# An antibody Fv against a SocA-like Panacea domain protein

The binder covers a surface of helices and loops on an antitoxin SocA-like Panacea domain-containing protein from Bacillaceae. VH lies mainly along a helical stretch where leucines sit beside charged residues, while VL reaches serine- and lysine-bearing loops and nearby aromatic side chains.

Target sequence: MNMVYSAMDVANYIIQQSLANEKPISNLKLQKILYYLQARYLVDYGKPLFNDDIQKWKYGPVVKSVYHEYKNYGSSAIRNVSSILNVETDDAGKIKDIRFEPFDDSCLLPSDKDIIFETVKNLNKFGAFELVGFTHEHSIWKDHEREILLNISEPYTTKEIEDFFKNNKQEQIWLH

Starting Fv: VH: QVQLVQSGAEVKKPGSSVKVSCKASGGTFGTELFSWVRQAPGQGLEWMGGILPSIGKANYAQKFQGRVTITADESSAYMELSSLRSEDTAVYYCATDQKIDYFYLLKYWGQGTLVTVSS VL: DIQMTQSPSTLSASVGDRVTITCRASQNLIDAIAWYQQKPGKAPNLLIYKASTLHTGVPSRFSGSGSGTEFTLTISSLQPDDLATYYCQQLFEDDTFGQGTKVEVK

Computed backbone of the complex, before any changes:
């Protein structure tokens, strides 16, 4: 049974662990880590880790919802995991209560946590813009470069990510 | 090396339209993203929009959406601004991007076209 | 949206003076900033990118420094040819320019 998570849950777990390890990460670096995690799962299991689209932006791959959640940090390290908004409704669908609750990582399987930890550890040796530079040289980004700059490019497909990394094993930087 | 040559200065009345041309030489027109940037007297630079001629697609800054049209042919880009007002008095530049490291910067600029809007 | 604020708006200095222009961003840019020189009646020219990297052909009297939210362009020994307006540009998200600093040579 393979779980397909929301990218926000995966992102919040990464941030939580980075804070616990006293190695906080920026929003830009978080986006690159999400991209490489998705690539790892597509290559290794033929299935995505998360169901969100990855956009082709000027500074490389981005999960839009996660980017916007943490945008106010700019390039600074993220210092807190965002609270989860919970809306309680009655049987008629009317709002009964609104609460902000802490992120709970129990949504992630232990085996997935291990893979995420290993991937983050191996990517941490690269700076955020260094990772951007790597993604800019990937054909699945580079062949669309001018469309990306004009903001008319389509998201990455899971097929193109899987095919690219399978055919370019040197780009599987999560292995070392 | 790209050279960008723009059409000459224009004097226009409020409510009219202006079309500025930008002719590229140096053999890379179809592969470049062309931007239009304007500069009002004594003011800073303001990006208006751009076009990728190879696919004929343009995008516009929100401020100019509905008034600006950017087009291209085989060797030239064009910017048309309609419903002119006195505050549209500016020098209008075409420019191309260059990738330096992982950044995109406007490296090649036309000489600029002064558009004066007065009654 | 990232706001860029330059200071001073205008500065006047003598030939040989050290000139410093500051650009402040509303959020952390790391090193994602460029500097342009625009001489009167001319299009802008790139001087510096990545906060401190001098573009090819730019005289060595120009230098850039800073990181995060505050960046500085320095002219170590002002020359008459440096009469221009100088712009910073953030490179992180949208192409946003500072409002410019006009340098007058006494």

Every structure here is a model, and every gain or loss in binding is predicted from it, not measured. Numbering is sequential along each chain and follows no antibody scheme. Each round modifies the best design so far, called the parent.

## The Arg146 helix and the Lys58 loop

Round 1 changes VH glutamate 32 to valine in CDR-H1, and predicted binding holds level. Either side chain only grazes target Arg146, so the charge appears to matter little in this parent. VH Tyr104 loses contact with target Trp141, and the change is not kept.

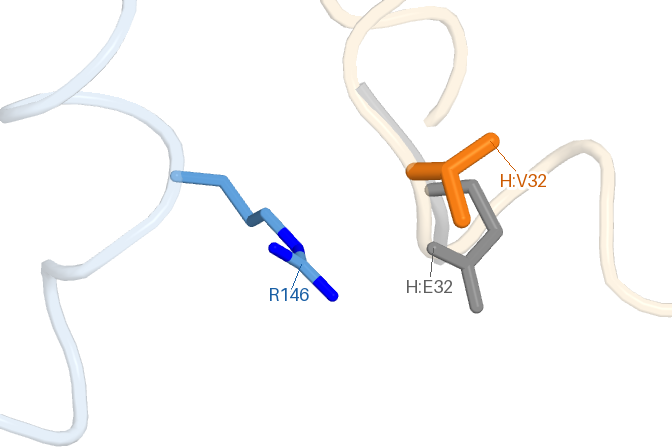
VH glutamate 32 to valine beside target Arg146, with the old side chain gray, the new one orange and target residues blue. Dashes in these pictures mark polar contacts in a single prediction; the discussion ignores those that don't recur across predictions.

Round 2, VL leucine 91 to valine in CDR-L3, makes no appreciable predicted difference. A faint contact with target Tyr59 gives way to a backbone hydrogen bond with target Lys58. The parent keeps its leucine.

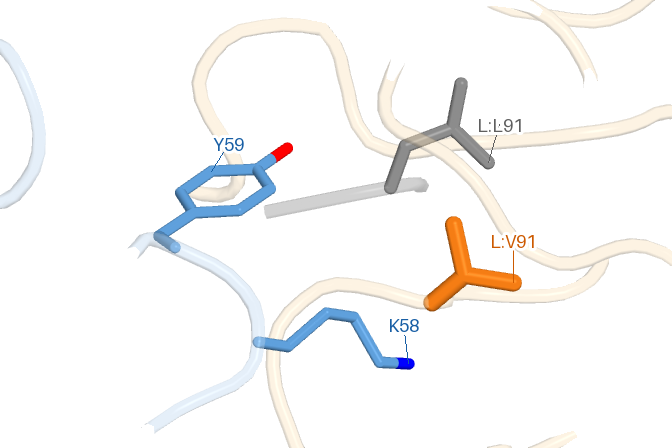
VL leucine 91 to valine, with target Lys58 and Tyr59.

## CDR-H2 and the aromatic side chains

In round 3, VH lysine 57 to asparagine in CDR-H2 brings a predicted loss. Lysine rests against target Ile152, plausibly through its long hydrocarbon stem, which asparagine lacks. This is an inference, since the variant cannot be placed reliably on the target.

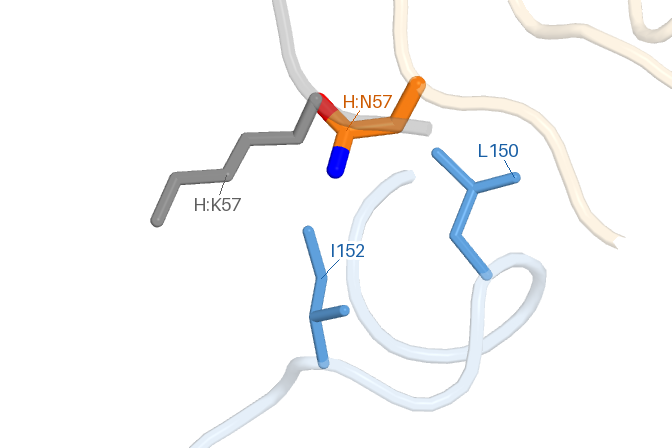
VH lysine 57 to asparagine, with target Leu150 and Ile152.

Round 4 takes VH glycine 50 to arginine, also in CDR-H2, and the prediction is essentially unchanged. Glycine scarcely reaches target Leu150, whereas arginine lies against both Leu149 and Leu150, and VH Lys99 now meets target Glu145. Losses may offset this: VH Tyr104 leaves target Trp141, and VL Asp95 gives up its salt bridge to target Lys58. Glycine stays.

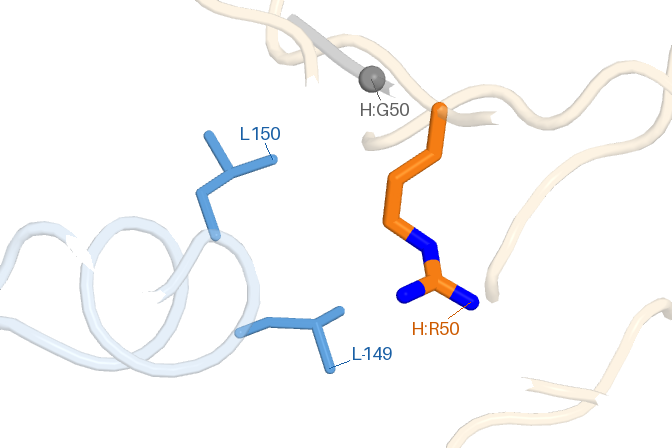
VH glycine 50 to arginine, with target Leu149 and Leu150.

Round 5 changes VL phenylalanine 92 to isoleucine in CDR-L3, for a predicted loss. The ring only brushes target Tyr59 and Ser75, and the variant's placement is uncertain, so the contacts do not explain the cost.

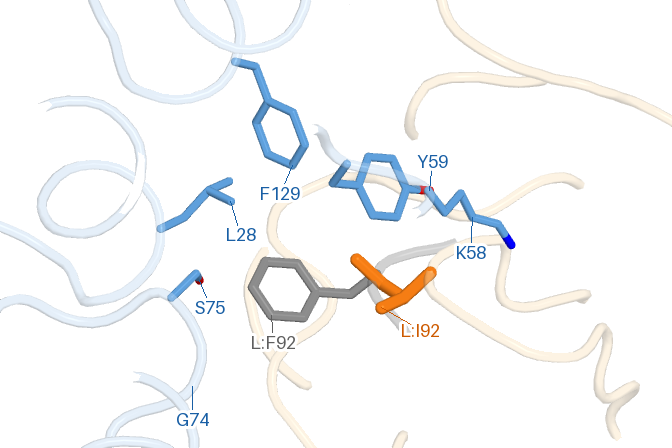
VL phenylalanine 92 to isoleucine, overlaid on the parent's pose near target Tyr59, Gly74, Ser75 and Phe129.

With VH isoleucine 55 to tyrosine in CDR-H2, round 6 is a predicted loss. Isoleucine sits against target Glu147. The larger ring may fit poorly beside this helix, though there is no dependable model of the variant to confirm it.

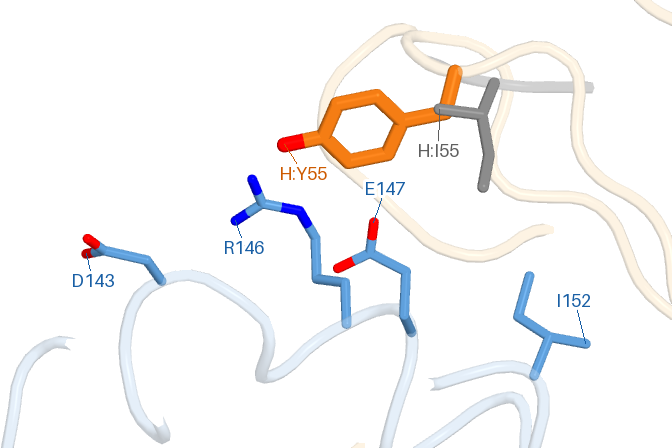
VH isoleucine 55 to tyrosine, with target Asp143, Arg146, Glu147 and Ile152.

Round 7 combines VH lysine 57 to isoleucine, VH phenylalanine 103 to valine in CDR-H3, and VL phenylalanine 92 to valine. The predicted loss is large. In the parent, the VH residues lean on target Ile152 and Tyr59 respectively, and the VL ring skims Tyr59 and Ser75. Shorter, branched replacements may fail to reach them, but the binding mode is unresolved and no single change can be blamed.

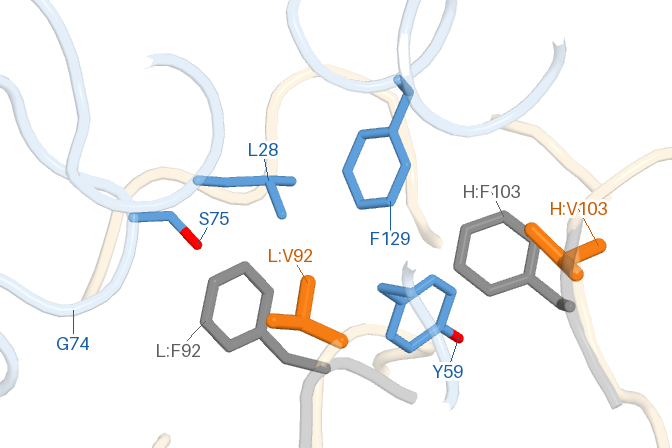
VL phenylalanine 92 to valine and VH phenylalanine 103 to valine, with target Tyr59, Ser75 and Phe129.

## Around target Leu149 and Tyr67

Round 8 changes VH aspartate 97 to leucine in CDR-H3 and yields a predicted gain. Aspartate lightly touches target Arg146 and Leu149; leucine keeps only the touch on Leu149, and VH Tyr104 loses target Trp141. These contacts hardly explain the gain, although a nonpolar group may suit the neighborhood of Leu149 better than a carboxylate. This design becomes the parent.

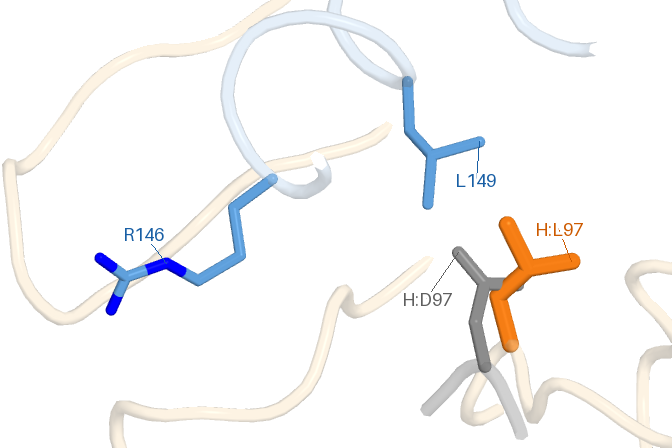
VH aspartate 97 to leucine, with target Arg146 and Leu149.

Round 9 joins VH lysine 57 to isoleucine, VH lysine 99 to tyrosine in CDR-H3, and VL glutamate 93 to tyrosine in CDR-L3, at a large predicted loss. In this parent, VH Lys99 hydrogen-bonds to target His136 and forms a salt bridge with Glu145, VL Glu93 hydrogen-bonds to target Tyr67, and VH Lys57 meets target Ile152. All these interactions are put at risk together, and the variant has no trustworthy placement.

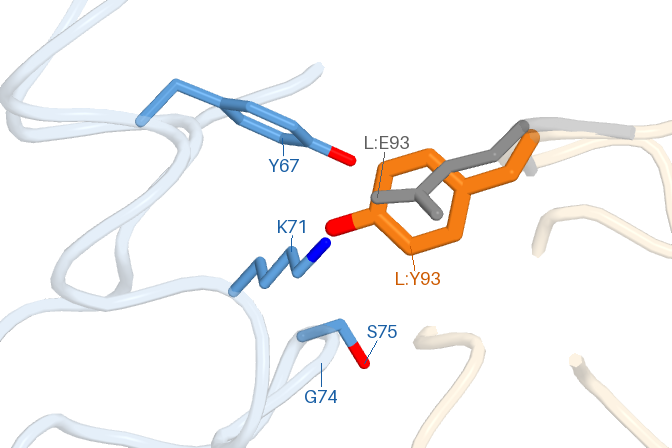
VL glutamate 93 to tyrosine, with target Tyr67, Lys71, Gly74 and Ser75.

Round 10 tries VH leucine 33 to tryptophan in CDR-H1, and a loss is predicted. Leucine nestles against target Leu149 and Leu150. The indole may be too bulky there, though its position cannot be modelled with confidence.

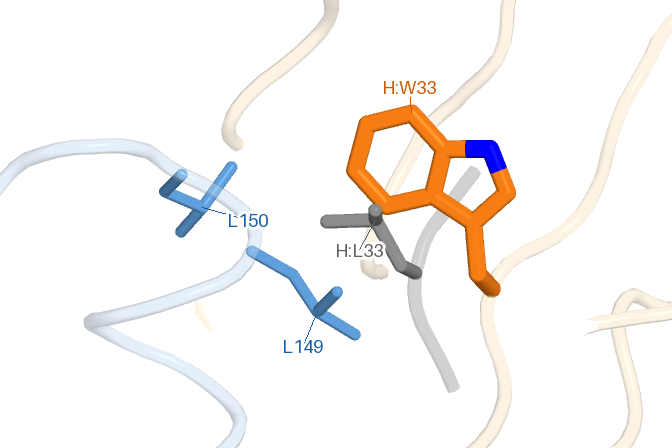
VH leucine 33 to tryptophan, with target Leu149 and Leu150.

Round 11 changes VH glycine 30 to lysine in CDR-H1, VH tyrosine 104 to phenylalanine in CDR-H3, and VL glutamate 93 to aspartate. Predicted binding stays about even, so none is kept. VH position 30 has no stable target contact either way. VH Phe104 loses the hydroxyl's bond to target Glu145 but retains its packing and adds His136. VL Asp93 trades the bond to target Tyr67 for a backbone bond to Lys58. Packing also lapses between VH Phe103 and target Phe129, and between VL Asn28 and target Ser76.

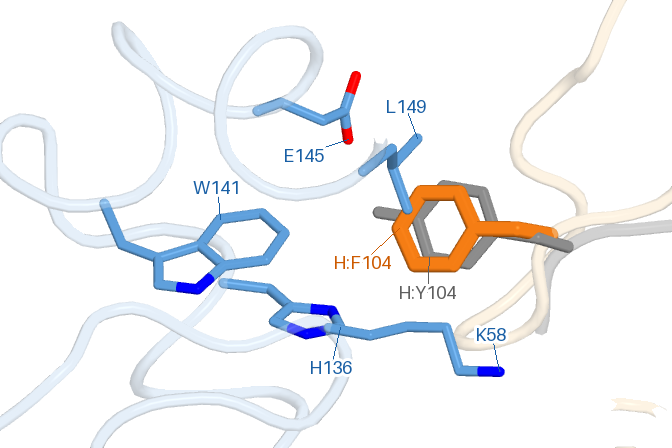
VH tyrosine 104 to phenylalanine, with target Lys58, His136, Trp141, Glu145 and Leu149.

In round 12, VH leucine 33 to valine, VL isoleucine 30 to serine in CDR-L1, and VL glutamate 93 to aspartate together give a predicted gain. VH Val33 shifts from the target leucines to Arg146, and VH Ile55 picks up target Glu147. VL Ser30 leaves target Phe129 and only skims Ser75, while VL Asp93 again swaps target Tyr67 for Lys58. Other contacts fall away, including VH Phe103 with target Phe129, so the source of the gain is unclear. All three changes carry forward.

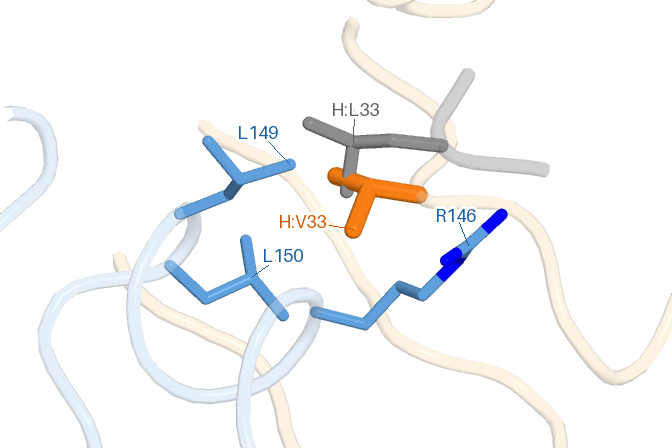
VH leucine 33 to valine, with target Arg146, Leu149 and Leu150.

## CDR-H3 and the target's Ser75 loop

Round 13 combines VH glycine 50 to arginine, VH tyrosine 104 to aspartate, and VL asparagine 28 to aspartate in CDR-L1. A large predicted loss follows, with no settled binding mode. The parent's VH Tyr104 lies against target Lys58, Glu145 and Leu149, and VL Asn28 hydrogen-bonds to target Ser75 and Ser76. The arginine, near target Leu150, is neutral alone in round 4. Replacing a ring with a negative charge beside Glu145 is therefore a plausible cause, but it is not isolated.

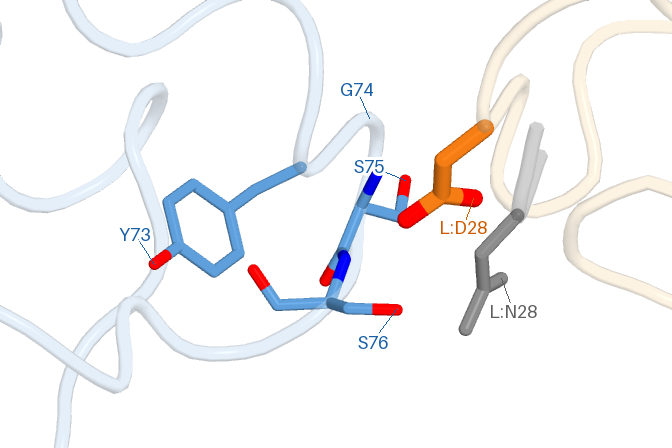
VL asparagine 28 to aspartate, overlaid on the parent's pose near target Tyr73, Gly74, Ser75 and Ser76.

Round 14 takes VH isoleucine 55 to valine, VH lysine 57 to tyrosine, and VH tyrosine 102 to threonine in CDR-H3, producing a large predicted loss. The original residues cover target Glu147, Ile152 and Phe129 respectively. Valine and threonine offer less packing surface, but the modelled complex is too uncertain to separate the effects.

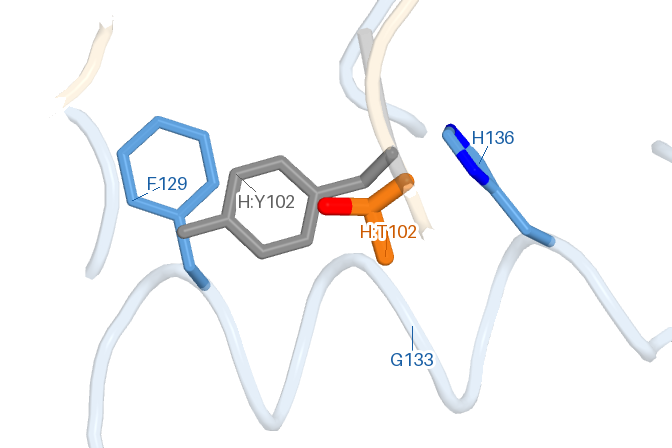
VH tyrosine 102 to threonine, with target Phe129, Gly133 and His136.

Round 15 changes VH phenylalanine 103 to histidine, VL leucine 29 to phenylalanine in CDR-L1, and VL leucine 91 to tyrosine. The result is a predicted loss. VH His103 stays against target Tyr59, adds a hydrogen bond to it and reaches Phe129. VL Phe29 gains a backbone bond to target Ser75, and the backbone bond of VL residue 91 moves from target Tyr59 to Lys58. However, VL Phe92 leaves target Gly74 and Ser75 for Tyr59, and VL Asn28 loses its packing against Ser75, which may outweigh the new bonds.

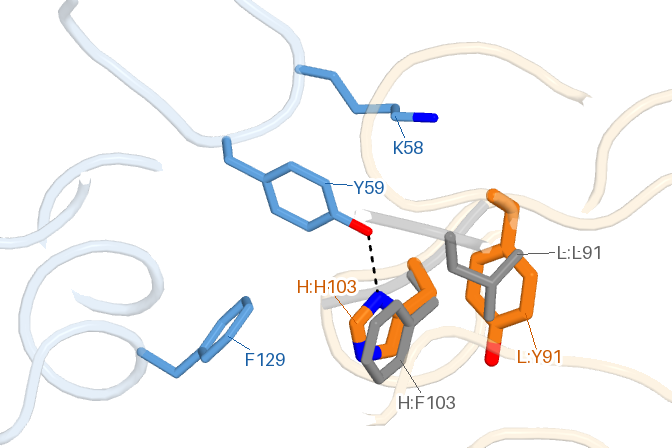
VH phenylalanine 103 to histidine and VL leucine 91 to tyrosine, with target Lys58, Tyr59 and Phe129.

Round 16 tests VH tyrosine 104 to phenylalanine alone, and the predicted gain is large. Without its hydroxyl, the ring leaves target Glu145 and meets Trp141 and Ile148, keeping Lys58 and Leu149. VH Lys99 loses its hydrogen bond to target His136 but settles against His136, Trp141 and Glu145, while VH Glu32 loses a salt bridge to target Arg146. Better nonpolar packing probably outweighs the lost bonds. In round 11, among different neighbors, the same ring does not engage Trp141 or Ile148, so the benefit seems to depend on context. The change is kept.

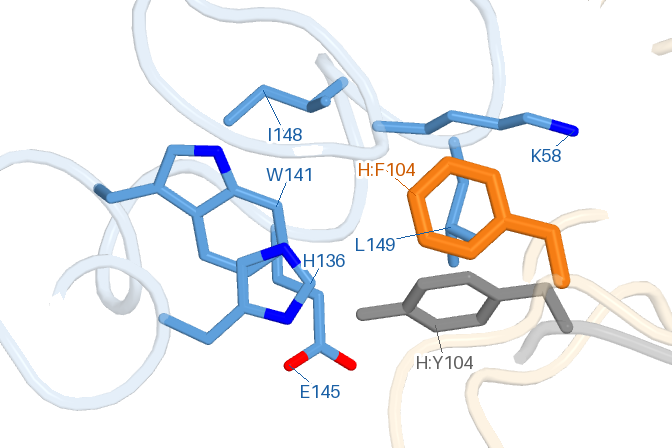
VH tyrosine 104 to phenylalanine, with target Lys58, Trp141, Glu145, Ile148 and Leu149.

Round 17 brings VH threonine 31 to asparagine in CDR-H1, with VL leucine 29 to isoleucine and VL isoleucine 33 to leucine in CDR-L1, for a predicted gain. VH residue 31 goes from a backbone bond with target Arg146 to a glancing contact. VL residue 29 still grazes target Ser75, and VL residue 33 has no lasting target contact. Elsewhere, VL Asp93 exchanges its backbone bond to target Lys58 for a hydrogen bond to Tyr67 and a salt bridge with Lys71, suggesting an indirect effect of the group. All three are kept.

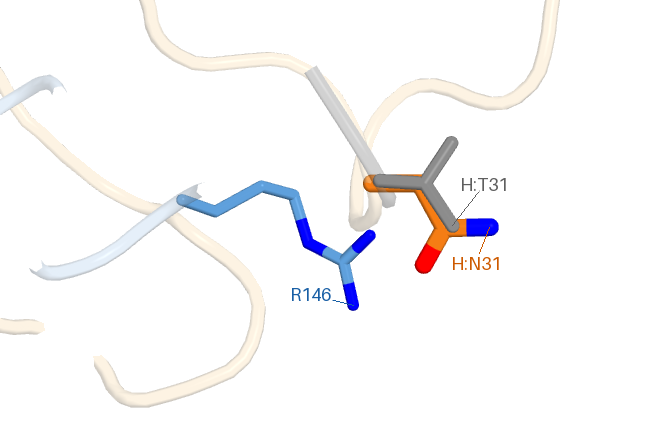
VH threonine 31 to asparagine, with target Arg146.

## The whole interface

The round 17 design is the best overall, a large predicted gain over the start with a confidently modelled interface. It carries VH Asn31, Val33, Leu97 and Phe104, and VL Ile29, Ser30, Leu33 and Asp93.

Final Fv: VH: QVQLVQSGAEVKKPGSSVKVSCKASGGTFGNEVFSWVRQAPGQGLEWMGGILPSIGKANYAQKFQGRVTITADESSAYMELSSLRSEDTAVYYCATLQKIDYFFLLKYWGQGTLVTVSS VL: DIQMTQSPSTLSASVGDRVTITCRASQNISDALAWYQQKPGKAPNLLIYKASTLHTGVPSRFSGSGSGTEFTLTISSLQPDDLATYYCQQLFDDDTFGQGTKVEVK

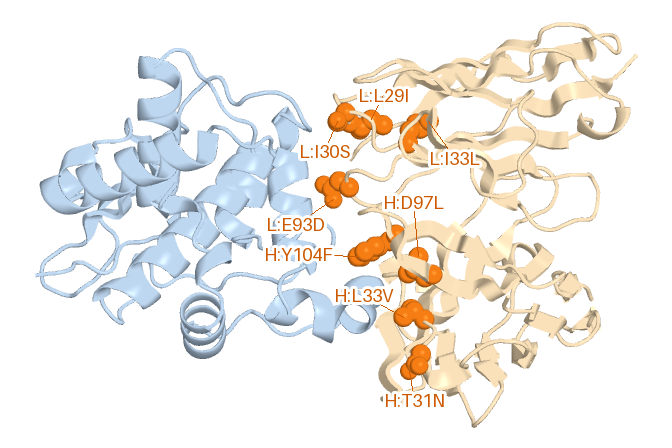
The final complex, with the target pale blue, the binder pale orange and side chains that differ from the start as orange spheres.

The predictions favor nonpolar side chains of fitting size around target Leu149: a compact valine at VH 33, leucine at VH 97, and phenylalanine at VH 104 reaching target Trp141 and Ile148. Alongside them, the favored design keeps VH Leu52 and Ile55 against target Glu147, VH Asn59 bonded to the backbone of target Leu150, and long lysines at VH 57 and 99 against target Ile152 and Glu145 respectively.

Aromatic rings at VH 102, VH 103 and VL 92 cover the patch around target Tyr59 and Phe129. Polar partners complete the interface: VL Asn28 for target Ser75 and Ser76, VL Asp93 for target Tyr67 and Lys71, and VL Asp95 for target Lys58.

The predictions disfavor bulky rings at VH 33 or 55, asparagine at VH 57 and isoleucine at VL 92. On the evidence of combined changes only, they also disfavor replacing the CDR-H3 rings with small or polar residues. An added hydrogen bond or contact does not by itself promise a predicted gain on this surface.